The binder, a nanobody, covered a surface of Bacteroidales hydroxymyristoyl-ACP dehydratase formed by a loop, strand and helix near the N terminus, together with the end of a later helix and the loop beyond it. All structures and effects described here came from computation, and none was measured in an experiment.

Target sequence: MRKVPIIHGEGILNLIPQRPPIVMVGSFCGIEGNCSYSALTITADNIFCQGDELQEAGIIEHIAQSAAARIGYLYLQKNEPVPLGFIGSVDKLILHRLPKVGQELFTEITIIQEVFDITLISACVSAAEEMIAECRMKIFLDKK

Starting nanobody: EVQLVESGGGLVQAGGSLRLSCVASGIPPSLLNVAWYRQPPGNERDWVATIIGDSVIYADSVKGRFTVSRDNAKNTLYLQMNSLEPEDTATYYCWDVDRQIWGQGTLVTVSS

A model of the two together, with the target as the first chain:
């Protein structure tokens, strides 16, 4: 089910530390339980595109920034500075297809485990209700 | 049961100001996180601003002209709209982003 954005456009910069030209989340659509939702419309000028297709590295970056947006949202709710996050590992990546310019990615991030500064997530990326990619990812937070 | 009620809409001349209210019931004041959306006649809803905790994030089209504030004692959020333009004409909605509950909307008409 498509979710109404809570924050989108330039507002995304309040949730994540990345800045143009490597912003890979266009909207954040909220949290339900241990799941969060985000979206990205693929544009022709996207740095991760080759031809009319978003490459695997762009999909991985989109997943990582989607997870970062969830964390950023929670820290905004607490009135605390958003921490930096780093990709620790990408596991069990399945790439079903490369998405095309003009498509909108819809991404579900599920928190599997949180231990100290490490968060293990699973990700499911779709476009037009077709599976694009899925993986597990470890995110390390630099909390201060 | 949670309810949101918008008010304060009306007719205003370009360059004028208007303050909208979004009153919530059934929610503790500290838990009220809201997005303001607007729907111009014959168009889709457009995002205006979002308040999460103490942080307010604005759409580019309204930055510097619109201000969101809250009065936790009255369980009310305000949208102060200054320097209004005819393009701001719309039905304005508040939306509890955590509970996904919409208000009924209040119509703002900006005449030239």
């Amino acid at each position: 089910m498509r979710k109404v954005p809570i924050i989108h456009g330039e507002g995304i910069l309040n949730l994540i530390p990345q800045r143009p030209p490597i912003v890979m989340v266009g909207s954040f659509c909220g949290i339900e339980g241990n799941c969060s939702y985000s979206a990205l419309t693929i544009t022709a000028d996207n740095i991760f595109c080759q031809g009319d297709e978003l490459q695997e590295a762009g999909i991985i970056e989109h997943i990582a920034q989607s997870a970062a947006a969830r964390i950023g949202y929670l820290y905004l709710q607490k009135n605390e500075p958003v921490p930096l996050g780093f990709i620790g590992s990408v596991d069990k990546l399945i790439l079903h297809r490369l998405p095309k310019v003009g498509q909108e990615l819809f991404t579900e991030i599920t928190i599997i485990q949180e231990v100290f500064d490490i968060t293990l997530i699973s990700a499911c990326v779709s476009a037009a209700e077709e599976m694009i990619a899925e993986c597990r990812m470890k995110i390390f937070l630099d909390k201060k | 049961e949670v309810q949101l009620v918008e008010s304060g809409g009306g007719l205003v001349q370009a360059g004028g100001s208007l303050r909208l209210s979004c009153v919530a019931s059934g929610i503790p004041p500290s838990l009220l996180n809201v997005a303001w959306y607007r729907q111009p006649p014959g168009n889709e809803r457009d995002w205006v601003a979002t308040i999460i905790g103490d942080s307010v994030i604005y759409a580019d089209s309204v930055k510097g002209r619109f201000t969101v504030s809250r009065d936790n004692a009255k369980n009310t959020l305000y949208l102060q709209m200054n320097s209004l333009e005819p393009e701001d004409t719309a039905t304005y909605y508040c939306w509890d982003v955590d509970r996904q509950i919409w208000g009924q909307g209040t119509l703002v008409t900006v005449s030239s």

Numbering ran sequentially along each chain, with no antibody scheme. In the starting model, binder Y37, W47, T50, W95 and V97 lined target V4 to H8, and binder I57 rested on target I7, G11 and N14. In CDR2, I52 lay against target Y73, L76 and Q77, while D54 hydrogen-bonded to target N79.

## Candidate 1: I52W/V97L

The double mutation I52W/V97L underperformed the starting design by a wide margin in silico. Binder I52 had packed on the target's later helix, and V97, in CDR3, on target I6. The variant could not be placed reliably, so its contacts were unknown. Added bulk may have crowded the interface, but neither mutation could be blamed alone.

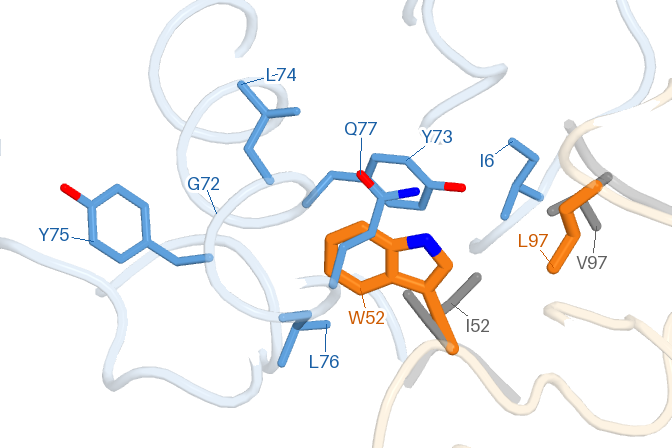
I52W/V97L laid onto the earlier pose, with old side chains in gray, new ones in orange and target residues, including I6, Y73, L76 and Q77, in blue. Only one of the repeated predictions is pictured each time, with dashes for its possible hydrogen bonds; only those that persist from model to model count as bonds in the text.

## Candidate 2: G53N

G53N came out ahead in the prediction and was carried forward. The CDR2 glycine had only grazed target L76, Q77 and N79, whereas asparagine hydrogen-bonded to the Q77 backbone and packed against N79. An amide suits the exposed backbone at a helix end. That gain apparently outweighed the loss of some contacts between binder D54 and target N79, and of the salt bridge from binder K63 to target E10.

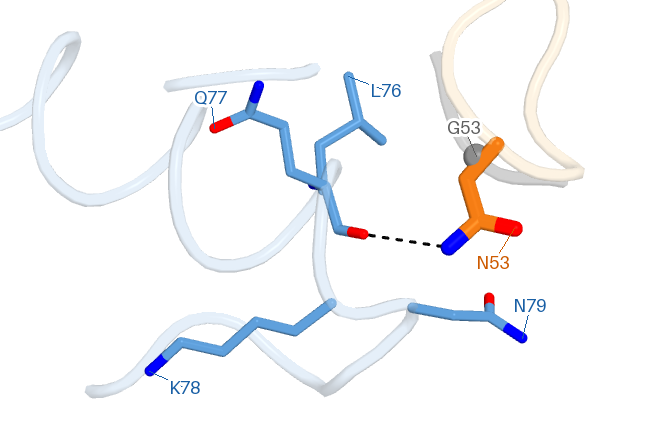
G53N beside target L76, Q77, K78 and N79.

## Candidate 3: T50V/S55E

Predicted affinity fell sharply with T50V/S55E, and no dependable pose emerged. In CDR2, T50 had hydrogen-bonded to the backbone of target I6, while S55 had brushed target L76. Valine lacks threonine's hydroxyl, and glutamate would bring charge near a leucine, so either could have been responsible.

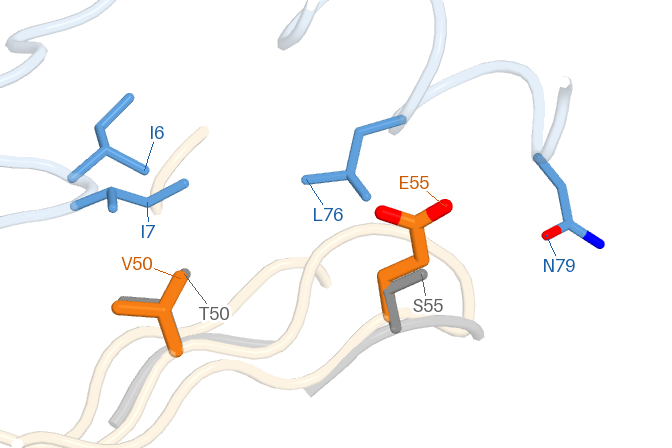
T50V/S55E overlaid on the earlier pose, with target I6, I7, L76 and N79.

## Candidate 4: I52M

I52M was predicted to be strongly deleterious. Isoleucine's packing on target Y73, L76 and Q77 gave way to an uncertain placement of the binder. Methionine is also hydrophobic, which suggested that side-chain shape mattered here.

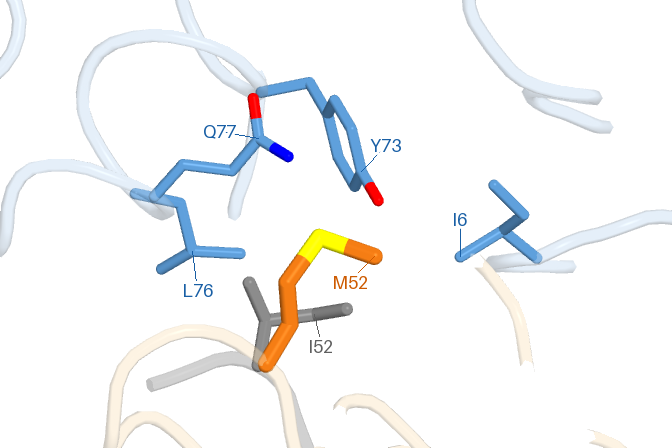
I52M on the earlier pose, among target I6, Y73, L76 and Q77.

## Candidate 5: S55N

With S55N, the nanobody far outperformed the best design so far in silico, and the mutation joined G53N. Serine had scarcely reached target L76. Asparagine packed against it and hydrogen-bonded to both its backbone and target N79. The longer polar side chain probably bridged a gap to the helix end.

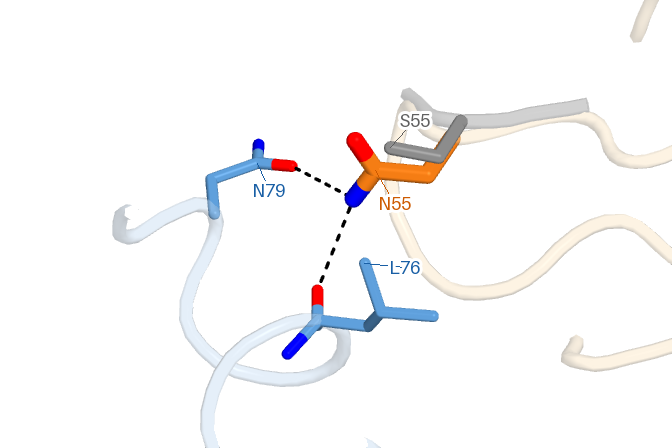
S55N with target L76 and N79.

## Candidate 6: D98E

D98E was predicted to be neutral and was not kept. Binder D98, in CDR3, had hydrogen-bonded to target Y73 at the start, but by now only skimmed Y73 and Q77. Glutamate formed a hydrogen bond to Q77, perhaps worth no more than the cost of restraining a longer side chain.

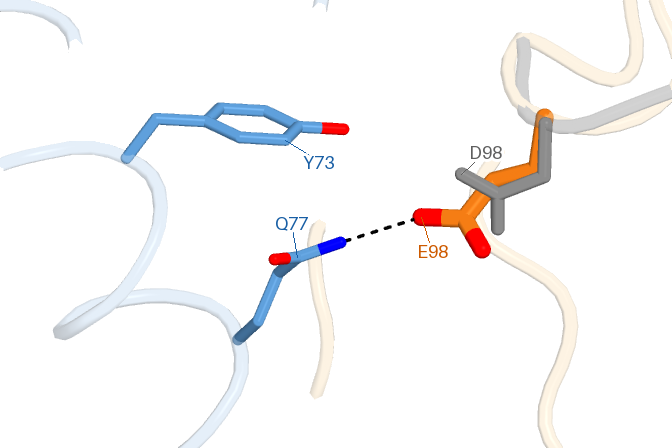
D98E near target Y73 and Q77.

## Candidate 7: W95Y

W95Y came out far behind in the prediction. Both aromatic residues packed on target V4 and I6 from CDR3, so the contacts did not explain the drop. Tryptophan's broader ring may have covered these hydrophobic side chains more fully.

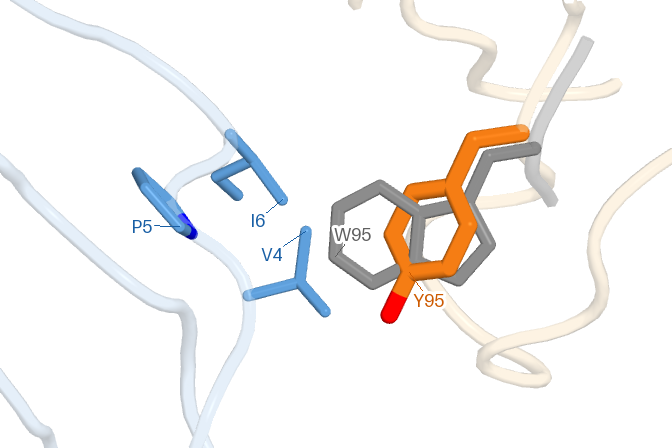
W95Y against target V4, P5 and I6.

## Candidate 8: A35L/N53S

Combining A35L/N53S lowered predicted affinity steeply and left the pose unresolved. Binder A35, in CDR1, had lightly touched target I6, and N53 had held the backbone of target Q77 while packing on Q77 and N79. Leucine might have been too large, serine too short, or both.

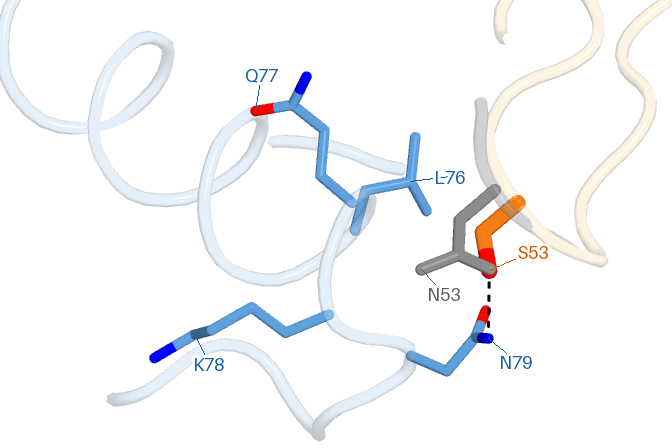
N53S with target L76, Q77, K78 and N79.

## Candidate 9: T50W

T50W underperformed badly in silico. Threonine had hydrogen-bonded to the backbone of target I6 and packed on target I7, while the variant had no trustworthy pose. As with the earlier valine, the hydroxyl was gone, and a large ring was probably hard to fit so near the strand.

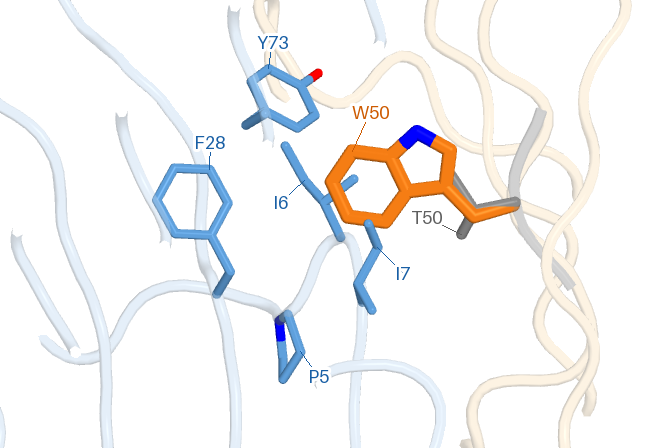
T50W superimposed on the earlier pose, with target P5, I6, I7, F28 and Y73.

## Candidate 10: V97T

Predicted affinity fell with V97T. Threonine packed on target I6 just as valine had, so no lost contact accounted for it. The two are similar in shape, and a hydroxyl was presumably a poorer neighbor for isoleucine than a methyl group.

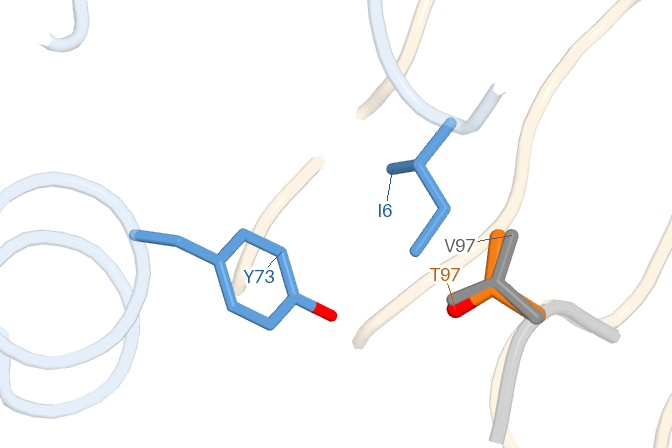
V97T beside target I6 and Y73.

## Candidate 11: I52F

The prediction put I52F far behind the best design so far. No reliable arrangement replaced isoleucine's contacts with target Y73, L76 and Q77. A rigid aromatic ring probably fitted poorly against this helix, consistent with the candidate that carried tryptophan here.

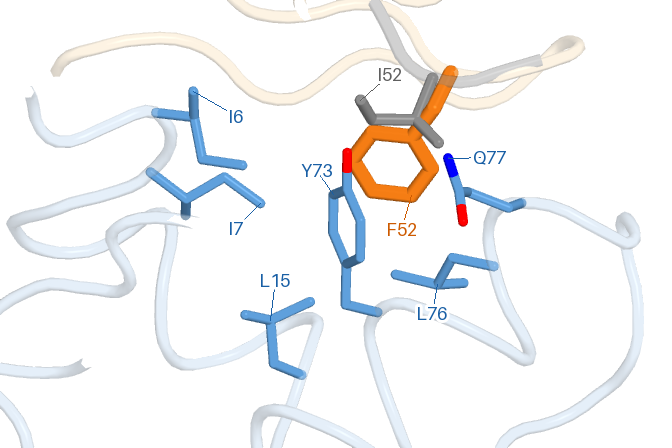
I52F among target I6, I7, L15, Y73, L76 and Q77.

## Candidate 12: I57F/D98Y

I57F/D98Y was predicted to be highly deleterious, and the binder's placement became uncertain. I57, in CDR2, had nestled against target I7, G11 and N14, whereas binder D98 had made only glancing contact with target Y73 and Q77. Crowding at position 57 was plausible, although neither ring was tested alone.

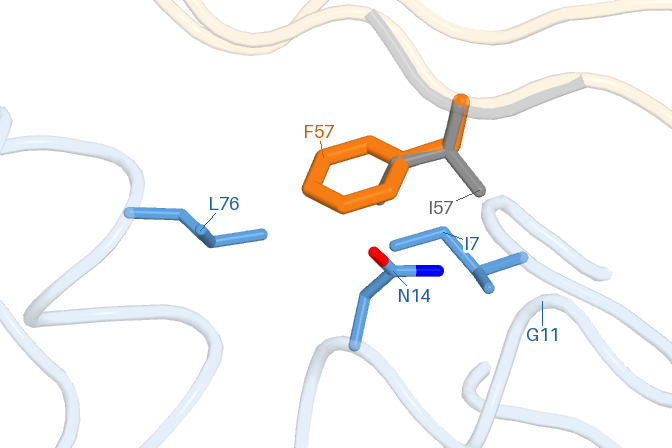
I57F laid onto the earlier pose, with target I7, G11, N14 and L76.

## Candidate 13: I52P

I52P caused a large fall in predicted affinity and yielded no credible pose. Proline has less reach than isoleucine and restricts the backbone, so it may have both given up the packing on target Y73, L76 and Q77 and distorted CDR2.

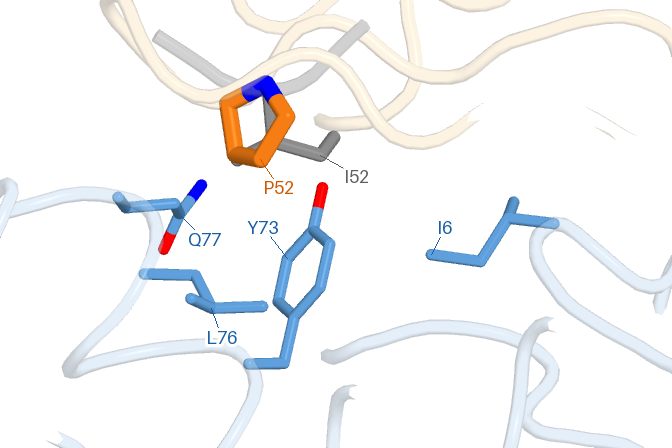
I52P with target I6, Y73, L76 and Q77.

## Candidate 14: A35V/I52L

A35V/I52L was predicted to be beneficial, and both mutations were kept alongside G53N/S55N. Valine packed on target I6, which alanine had hardly reached. Leucine retained the contacts with target Y73, L76 and Q77, and binder N33 gained packing on Q77. These modest aliphatic changes seemed to tighten the fit, though their contributions were not separated.

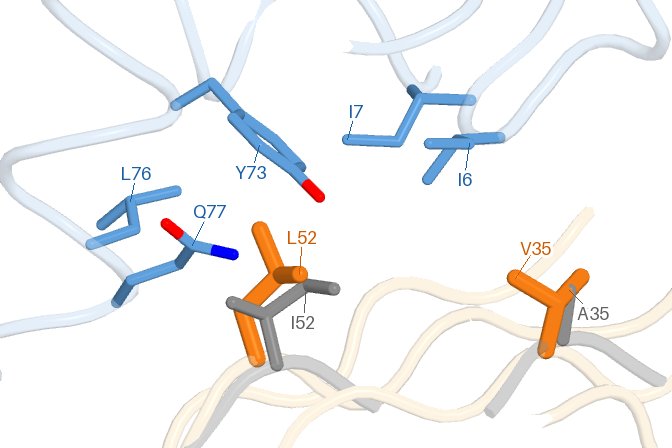
A35V/I52L with target I6, I7, Y73, L76 and Q77.

## Candidate 15: N55S

The reversion N55S came out behind in the prediction, so asparagine stayed. Serine lost the packing on target L76 and the hydrogen bonds to its backbone and to target N79. Binder N53 and D54 also lost contacts with N79, suggesting that N55 helped position its neighbors.

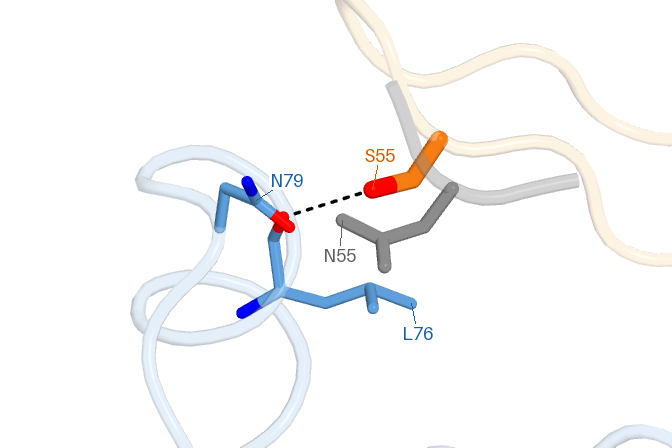
N55S near target L76 and N79.

## Candidate 16: L52I/D98E

L52I/D98E greatly underperformed the best design so far in silico and was discarded. Isoleucine met the same target residues as leucine, and either acid at position 98 only brushed target Q77. Binder Q100 gained a hydrogen bond to target E32, but binder N33 and W95 lost their packing on target Q77 and I6, respectively. Since D98E had been neutral earlier, isoleucine may have fitted less well alongside binder V35, but this candidate did not isolate that effect.

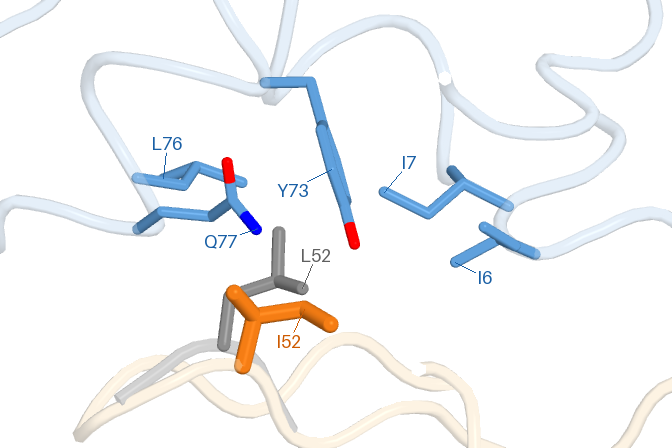
L52I among target I6, I7, Y73, L76 and Q77.

## The resulting design and the target's preferences

The best design overall was candidate 14, carrying A35V/I52L/G53N/S55N. It came out far ahead of the start in the prediction, with a confidently modelled interface.

Final nanobody: EVQLVESGGGLVQAGGSLRLSCVASGIPPSLLNVVWYRQPPGNERDWVATILNDNVIYADSVKGRFTVSRDNAKNTLYLQMNSLEPEDTATYYCWDVDRQIWGQGTLVTVSS

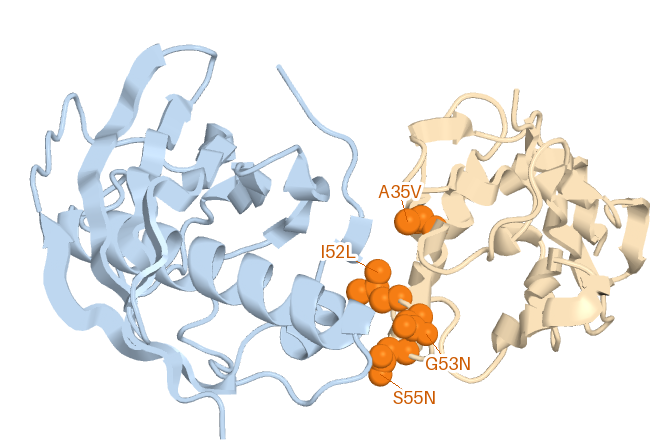
The whole final complex, with the target in pale blue, the binder in pale orange and the side chains changed by A35V/I52L/G53N/S55N as orange spheres.

The predictions favored a binder that paired hydrophobic packing with hydrogen bonds to the target backbone. Around target V4 and I6, they preferred tryptophan at binder position 95 and valine at 97, with another valine fitting at 35. Binder Y37, W47 and T50 held the backbone of target P5 and I6, while I57 covered target I7, G11 and N14. Against target Y73, L76 and Q77, binder position 52 did best with a branched aliphatic residue, leucine when paired with V35. The clearest single gains came from asparagines at binder positions 53 and 55, which bonded to the backbone at the helix end and to target N79.

The predictions disfavored aromatics, methionine or proline at binder position 52, tryptophan at 50, serine at 55, a smaller ring at 95 and a hydroxyl at 97. Lengthening the acid at 98 brought no computed benefit. A35L, T50V, N53S, S55E, I57F, V97L and D98Y appeared only in pairs that fell behind, so their individual effects remained uncertain.